Student: The target is a blue (type 1) copper domain-containing protein from Actinomycetes.

Target sequence: MTGDVVAIKNFAFSPATLKVTTGTTVTWTNQDTDAHTVTSAGSDGPLHSPALATHATYSYRFTKPGTYAYLCSIHPFMTAKVEVTR

Starting binder: SSERVRRLVKELIKGIEEFGKKFPEFMALMAPTVSSVLKMARKLVSPETSPEEKEEVREDMIKAFEFLKANAKEGKAELQRMIDLAEAMGD

Backbone model:
Amino acid sequence: MTGDVVAIKNFAFSPATLKVTTGTTVTWTNQDTDAHTVTSAGSDGPLHSPALATHATYSYRFTKPGTYAYLCSIHPFMTAKVEVTR
Amino acid sequence: SSERVRRLVKELIKGIEEFGKKFPEFMALMAPTVSSVLKMARKLVSPETSPEEKEEVREDMIKAFEFLKANAKEGKAELQRMIDLAEAMGD
């Protein structure tokens, strides 16, 4: 499986825009002392992490093309997206 | 300069405190975002934070203030002044 990593650090997702192809597993790692979530911006989106403590991870495998906007539900100004193409 | 940024951060923190006295219910509602702004401000004056990281933190702090401003019924002018202070830190 191919994989890409998003760091959660300083109340931000890095990179804020991640571009991957279908079949890619993306892993989020919380590097902040504050808890964060990876939560789809829309009600029908697939991203629904629990609260991630420091060094906790969340992974999702993207199988369908599209733009997947998400945020931290604790700190909703923290926004990002994954762009999936094939 | 470093001293200039420290002065602007102090002014920004004072502004948050004065805003909180004026609008305590809004501050309580937005406590996680306000807490994150204060932590980001601390990073901007820390010698352990690289110049590249400081610029990223500054931009993220502006996003947090824009979020607060978008959700505020009152005090948008005060929040805009805080945005202006954060923008000035990049000059």
């Amino acid at each position: 499986m191919t994989g890409d990593v998003v760091a959660i650090k300083n109340f931000a997702f890095s990179p804020a825009t991640l571009k991957v192809t279908t079949g890619t597993t993306v892993t989020w790692t919380n590097q902040d002392t504050d808890a964060h979530t990876v939560t789809s911006a829309g009600s029908d989106g697939p991203l629904h992490s629990p609260a991630l403590a420091t060094h906790a991870t969340y992974s999702y495998r993207f199988t369908k093309p599209g733009t997947y906007a998400y945020l931290c539900s604790i700190h909703p100004f923290m926004t990002a997206k994954v762009e999936v193409t094939r | 300069s470093s001293e200039r940024v420290r002065r602007l951060v102090k002014e920004l923190i004072k502004g948050i405190e004065e805003f909180g006295k004026k609008f305590p219910e809004f501050m309580a509602l937005m406590a996680p975002t306000v807490s994150s702004v204060l932590k980001m401000a601390r990073k901007l004056v820390s010698p352990e934070t690289s110049p590249e990281e400081k610029e990223e933190v500054r931009e993220d702090m502006i996003k947090a203030f824009e979020f607060l401003k978008a959700n505020a019924k009152e005090g948008k002018a005060e929040l805009q002044r805080m945005i202006d202070l954060a923008e000035a830190m990049g000059d």

All structures and binding effects here are predicted, not measured.

What does leucine in place of the binder's Ser36 do?

Tutor: Ser36, in helix 2, has no assignable partner, because the starting binder has no reliable position on the target. Predicted binding is reduced. The variant's position is also uncertain, so contacts cannot explain why.

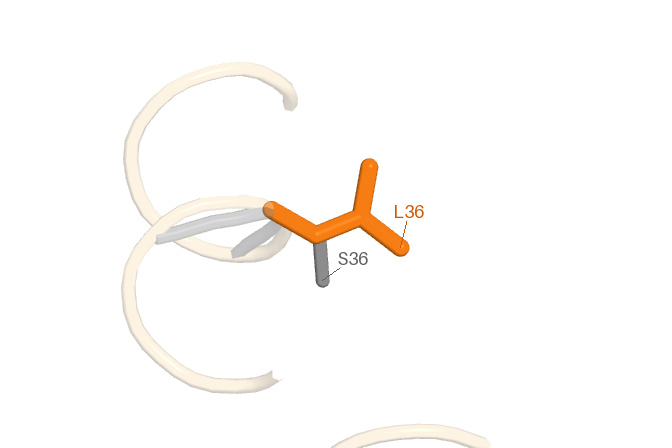
Leucine in place of Ser36, with the old binder overlaid on the new pose, shows the old side chain gray and the new orange, while target residues, blue in close-ups, are too distant to draw. Each close-up shows one of several predicted models, with close polar atoms joined by dashes; the text counts only contacts that most of the models share.

Student: What about alanine in place of Gly15 with valine in place of Ala64?

Tutor: These binder positions, in helices 1 and 3, have no dependable contacts. The pair underperforms in silico, and the docking stays unresolved.

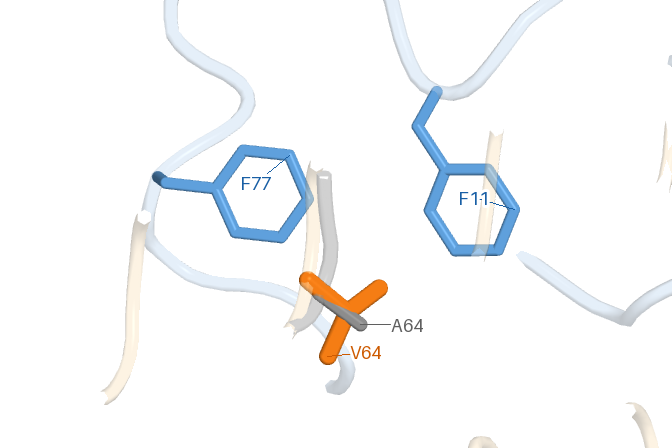
An overlay shows valine in place of Ala64 near target Phe11 and Phe77.

Student: And tyrosine in place of Thr33?

Tutor: What Thr33 touches from helix 2 is unclear. The variant comes out behind in the prediction, with no trustworthy interface to suggest a cause.

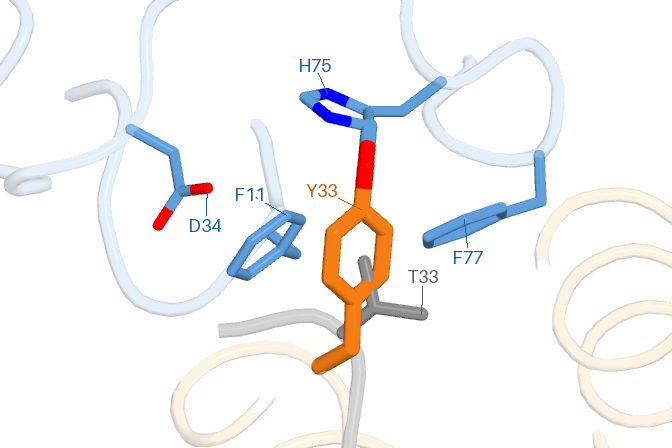
An overlay shows tyrosine in place of Thr33 near target Phe11, Asp34, His75 and Phe77.

Student: Isoleucine in place of Phe67?

Tutor: Phe67, in helix 3, has no established partner. Trading its ring for a branched side chain is predicted to worsen binding, and the placement remains doubtful.

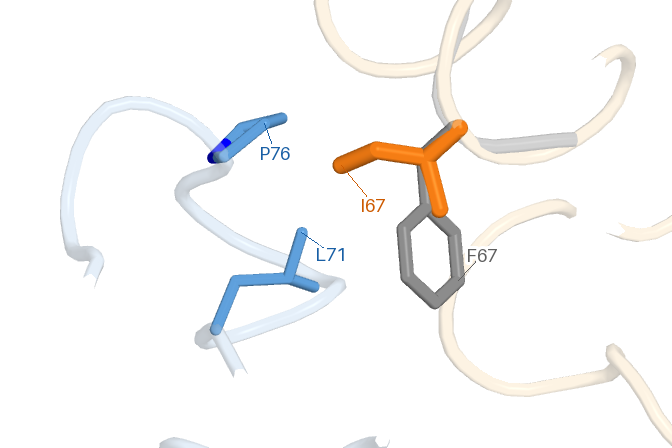
An overlay shows isoleucine in place of Phe67 near target Leu71 and Pro76.

Student: How does valine in place of Ser36 fare?

Tutor: Against the serine, whose contacts are undefined, valine underperforms in silico. Like leucine, it leaves the binder without a settled position.

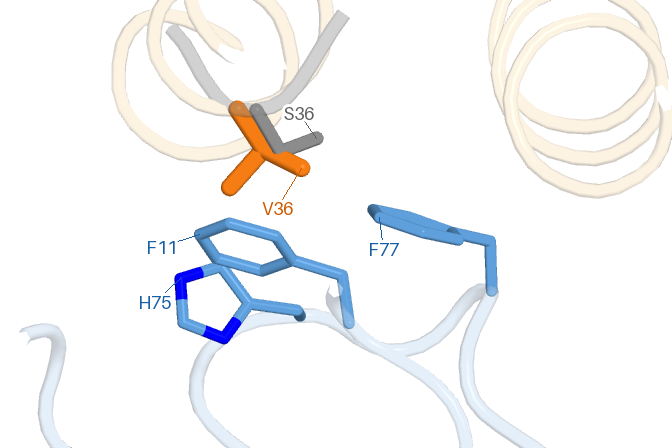
Valine in place of Ser36 appears with target Phe11, His75 and Phe77.

Student: Lysine in place of both Ala64 and Phe67?

Tutor: Neither helix 3 residue has a clear partner, and predicted binding is reduced. No reliable interface emerges, though charging two nonpolar positions may be costly.

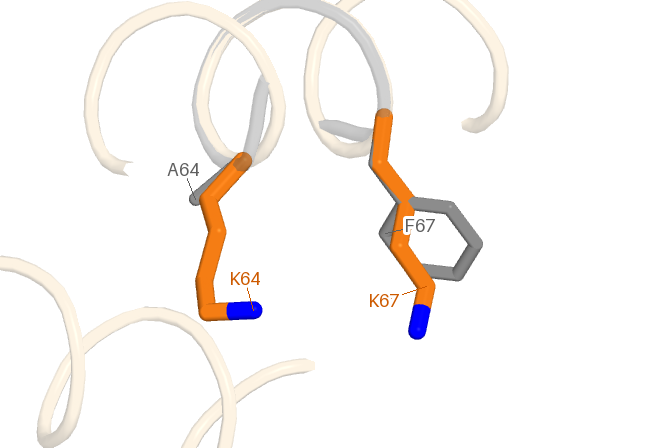
An overlay shows lysine in place of Ala64 and Phe67, with no target residue nearby.

Student: Aspartate in place of Ala64, with isoleucine in place of Phe67?

Tutor: From the same uncertain starting contacts, this pair is also predicted to bind worse. Its docking is too doubtful to show why.

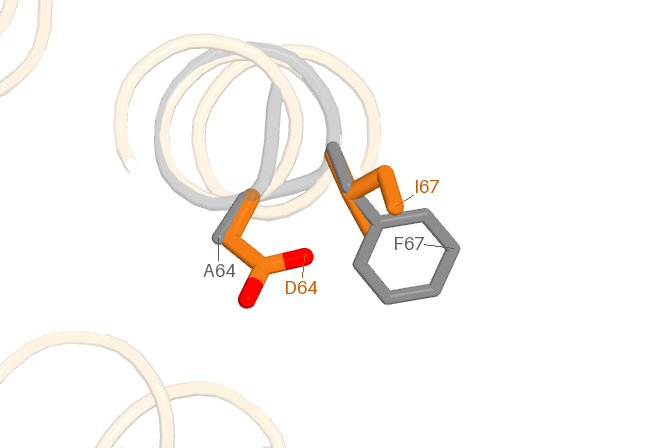
An overlay shows aspartate in place of Ala64 and isoleucine in place of Phe67, without target neighbours.

Student: Asparagine in place of Lys39, with glutamate in place of Lys43?

Tutor: Both lysines lie in helix 2, their partners unknown. The variant comes out behind in the prediction. It loses positive charge, but no dependable pose links that to the outcome.

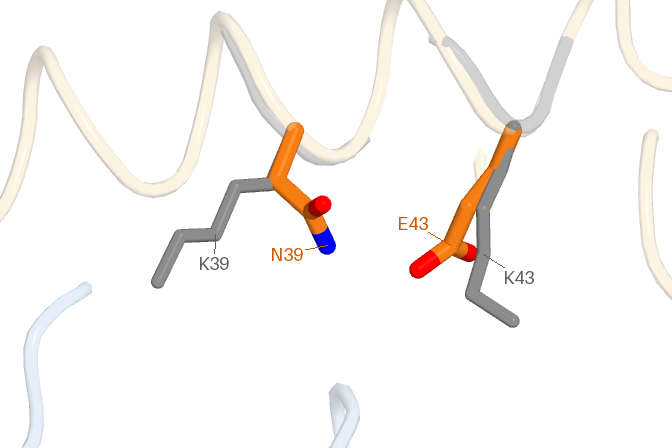
An overlay shows asparagine in place of Lys39 and glutamate in place of Lys43, without target neighbours.

Student: What if asparagine in place of Lys39 comes with leucine in place of Lys63?

Tutor: Lys63, in helix 3, has no firmer contacts than Lys39. Predicted binding is reduced, the placement stays unclear, and neither change can be blamed alone.

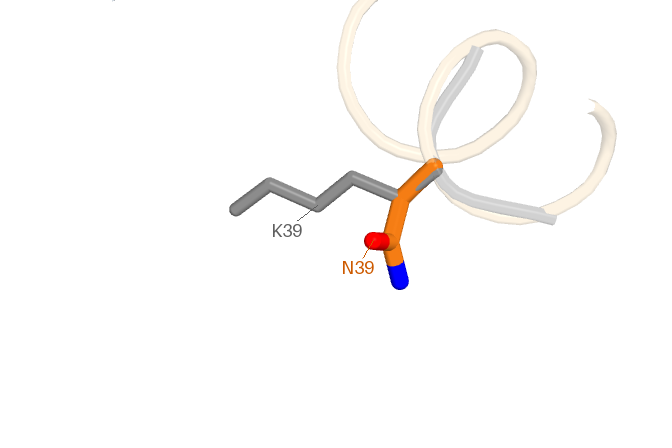
An overlay shows asparagine in place of Lys39, with no target residue nearby.

Student: Glutamine in place of Lys43?

Tutor: Lys43 still has no identifiable partner. The variant underperforms in silico and offers no reliable contacts to interpret, so the starting binder remains the parent sequence.

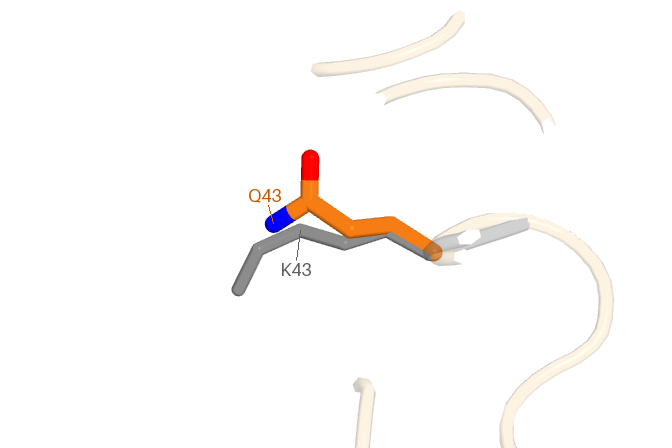
An overlay shows glutamine in place of Lys43, with no target residue nearby.

Student: Alanine in place of Ser36?

Tutor: The serine's contacts are undefined, as before. Predicted binding is greatly improved, and this variant becomes the parent sequence. Ala36 nestles against the target's Phe11 and Phe77. Those rings probably favor a small nonpolar group, with serine too polar and valine and leucine too bulky. Alanine may also steady the helix.

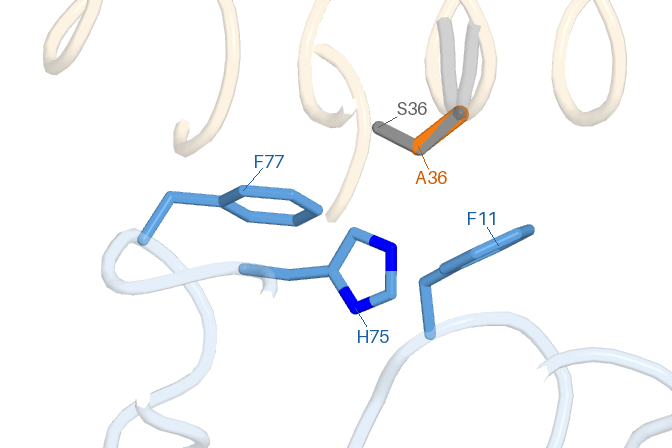
Alanine in place of Ser36 appears with target Phe11, His75 and Phe77.

Student: What does glycine in place of Asp60 do?

Tutor: Asp60, in helix 3, grazes the target's Asn10, Phe11, Ala12 and Phe77. The variant comes out ahead in the prediction and is carried forward. Gly60 keeps only a faint contact with Phe77, so the gain may come from removing a charge that was partly shielded from water and had no partner.

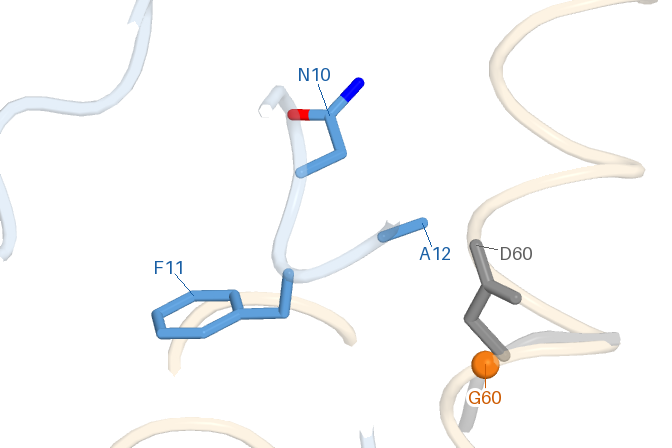
Glycine in place of Asp60 appears with target Asn10, Phe11 and Ala12.

Student: And glutamate in place of Val57?

Tutor: Val57, in helix 3, rests against the target's Asn10. The variant is predicted to bind worse, so valine stays. Glu57 still meets Asn10, but the binder's Lys43 stops packing there. Glutamate might draw that lysine away, or an acid may simply suit this spot poorly.

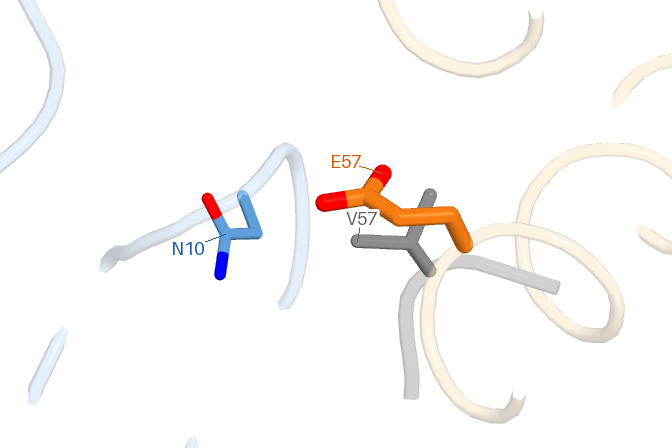
Glutamate in place of Val57 appears with target Asn10.

Student: Histidine in place of Pro32?

Tutor: Pro32, in helix 2, lightly brushes the target's Ile74 and His75. Predicted binding is sharply reduced. His32 presses against Ile74 and binder Leu29 reaches target Pro76, while binder Lys43 loses its packing on Asn10 and Lys63 its hydrogen bond to target Thr79. The larger ring may tilt the binder out of position.

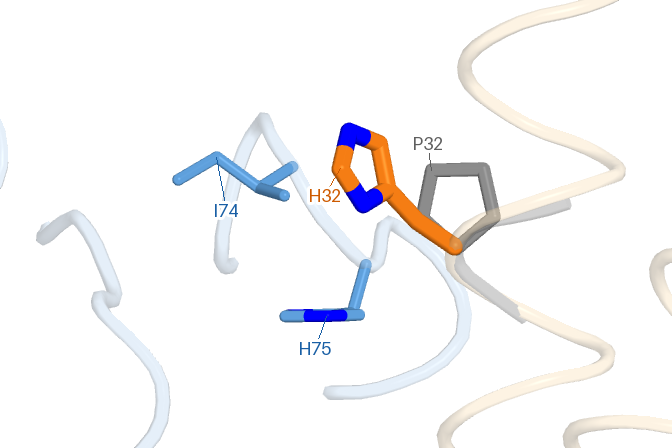
Histidine in place of Pro32 appears with target Ile74 and His75.

Student: How about isoleucine in place of Pro32?

Tutor: The parent sequence still has proline skimming Ile74 and His75, and isoleucine falls far behind it in the prediction. Ile32 lies against His75, Leu29 again meets Pro76, and Lys43 again stops packing on Asn10. Both replacements add local contact, which suggests that proline's compactness or backbone shape matters more.

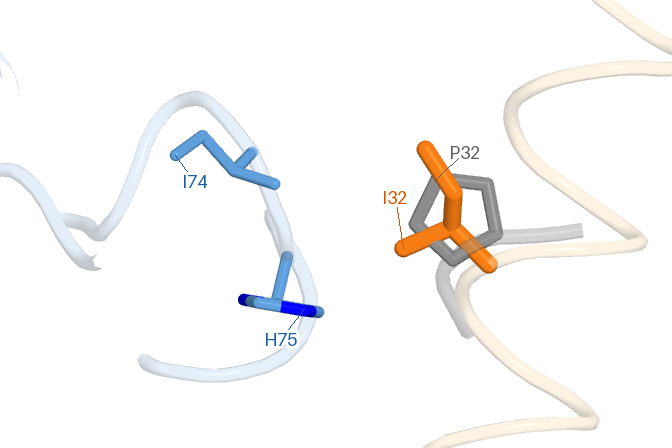
Isoleucine in place of Pro32 appears with target Ile74 and His75.

Student: Arginine in place of Ile13, with asparagine in place of Gly60?

Tutor: Ile13, in helix 1, makes no consistent target contact, and Gly60 just reaches Phe77. The pair outperforms the parent sequence in silico, and both changes are kept. Asn60 hydrogen-bonds to the backbone of target Asn10, although Lys43 loses its packing there, and Arg13 finds no lasting partner. A neutral amide can donate a hydrogen bond where charged aspartate cannot, which plausibly helps, but no variant separates the two changes.

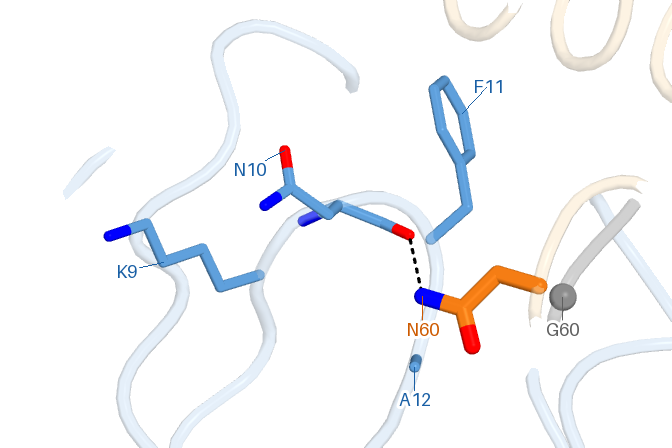
Asparagine in place of Gly60 appears with target Lys9, Asn10, Phe11 and Ala12.

Student: Valine in place of Lys63?

Tutor: From helix 3, Lys63 hydrogen-bonds to the backbone and side chain of target Thr79. Predicted binding is essentially unchanged, and lysine stays. Val63 gives up those bonds and only grazes Phe77, so they may contribute little, perhaps because water competes for them.

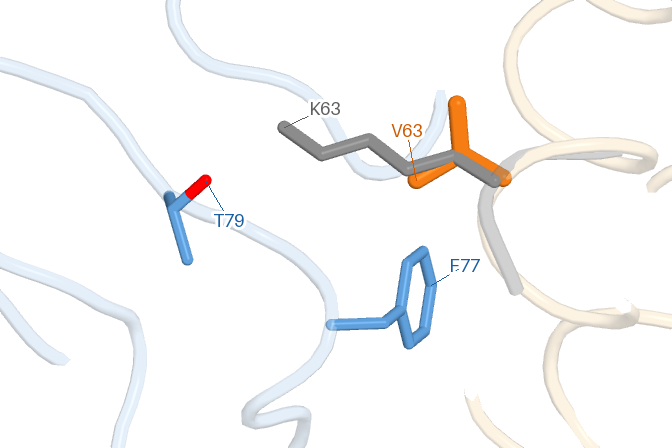
Valine in place of Lys63 appears with target Phe77 and Thr79.

Student: Which design is best overall?

Tutor: The one with arginine in place of Ile13, alanine in place of Ser36 and asparagine in place of Asp60. It is predicted to bind far better than the start, through a confidently modelled interface.

Final binder: SSERVRRLVKELRKGIEEFGKKFPEFMALMAPTVSAVLKMARKLVSPETSPEEKEEVRENMIKAFEFLKANAKEGKAELQRMIDLAEAMGD

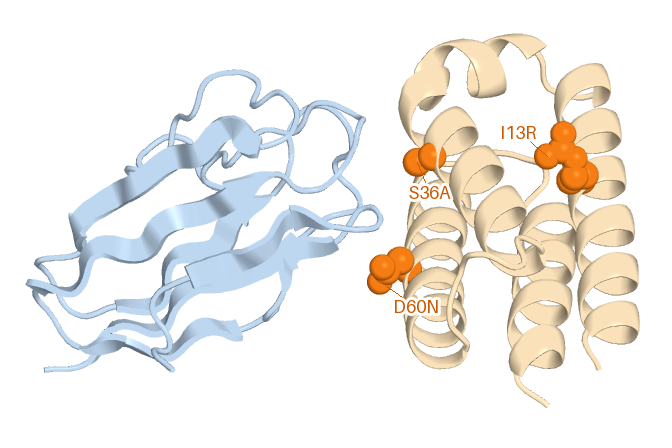
The final complex shows the target pale blue, the binder pale orange and the side chains that differ from the start as orange spheres.

Student: So what does this target want from a binder?

Tutor: The predictions favor a close-fitting, largely nonpolar face on helices 2 and 3, covering the target's Phe11 and Phe77. Binder Ala36 and Met40 contact both rings, Thr33 and Ala64 meet Phe77, and Phe67 lies against Pro76 and Phe77. The clearest preferences are a small nonpolar side chain at position 36 and proline at 32, beside target Ile74.

Polar contacts surround that core. Binder Lys39 leans on Phe11 and forms a salt bridge with target Asp34. At target Asn10, binder Val57 supplies packing, Lys43 and Glu53 form hydrogen bonds, and Asn60 bonds to the backbone. Lys63's link to Thr79 appears dispensable.

The predictions argue against serine or bulkier nonpolar residues at 36, histidine or isoleucine at 32, and acids at 57 or 60. More tentatively, since those variants lack reliable poses and often combine changes, they favor keeping Thr33, Lys39, Lys43, Ala64 and Phe67.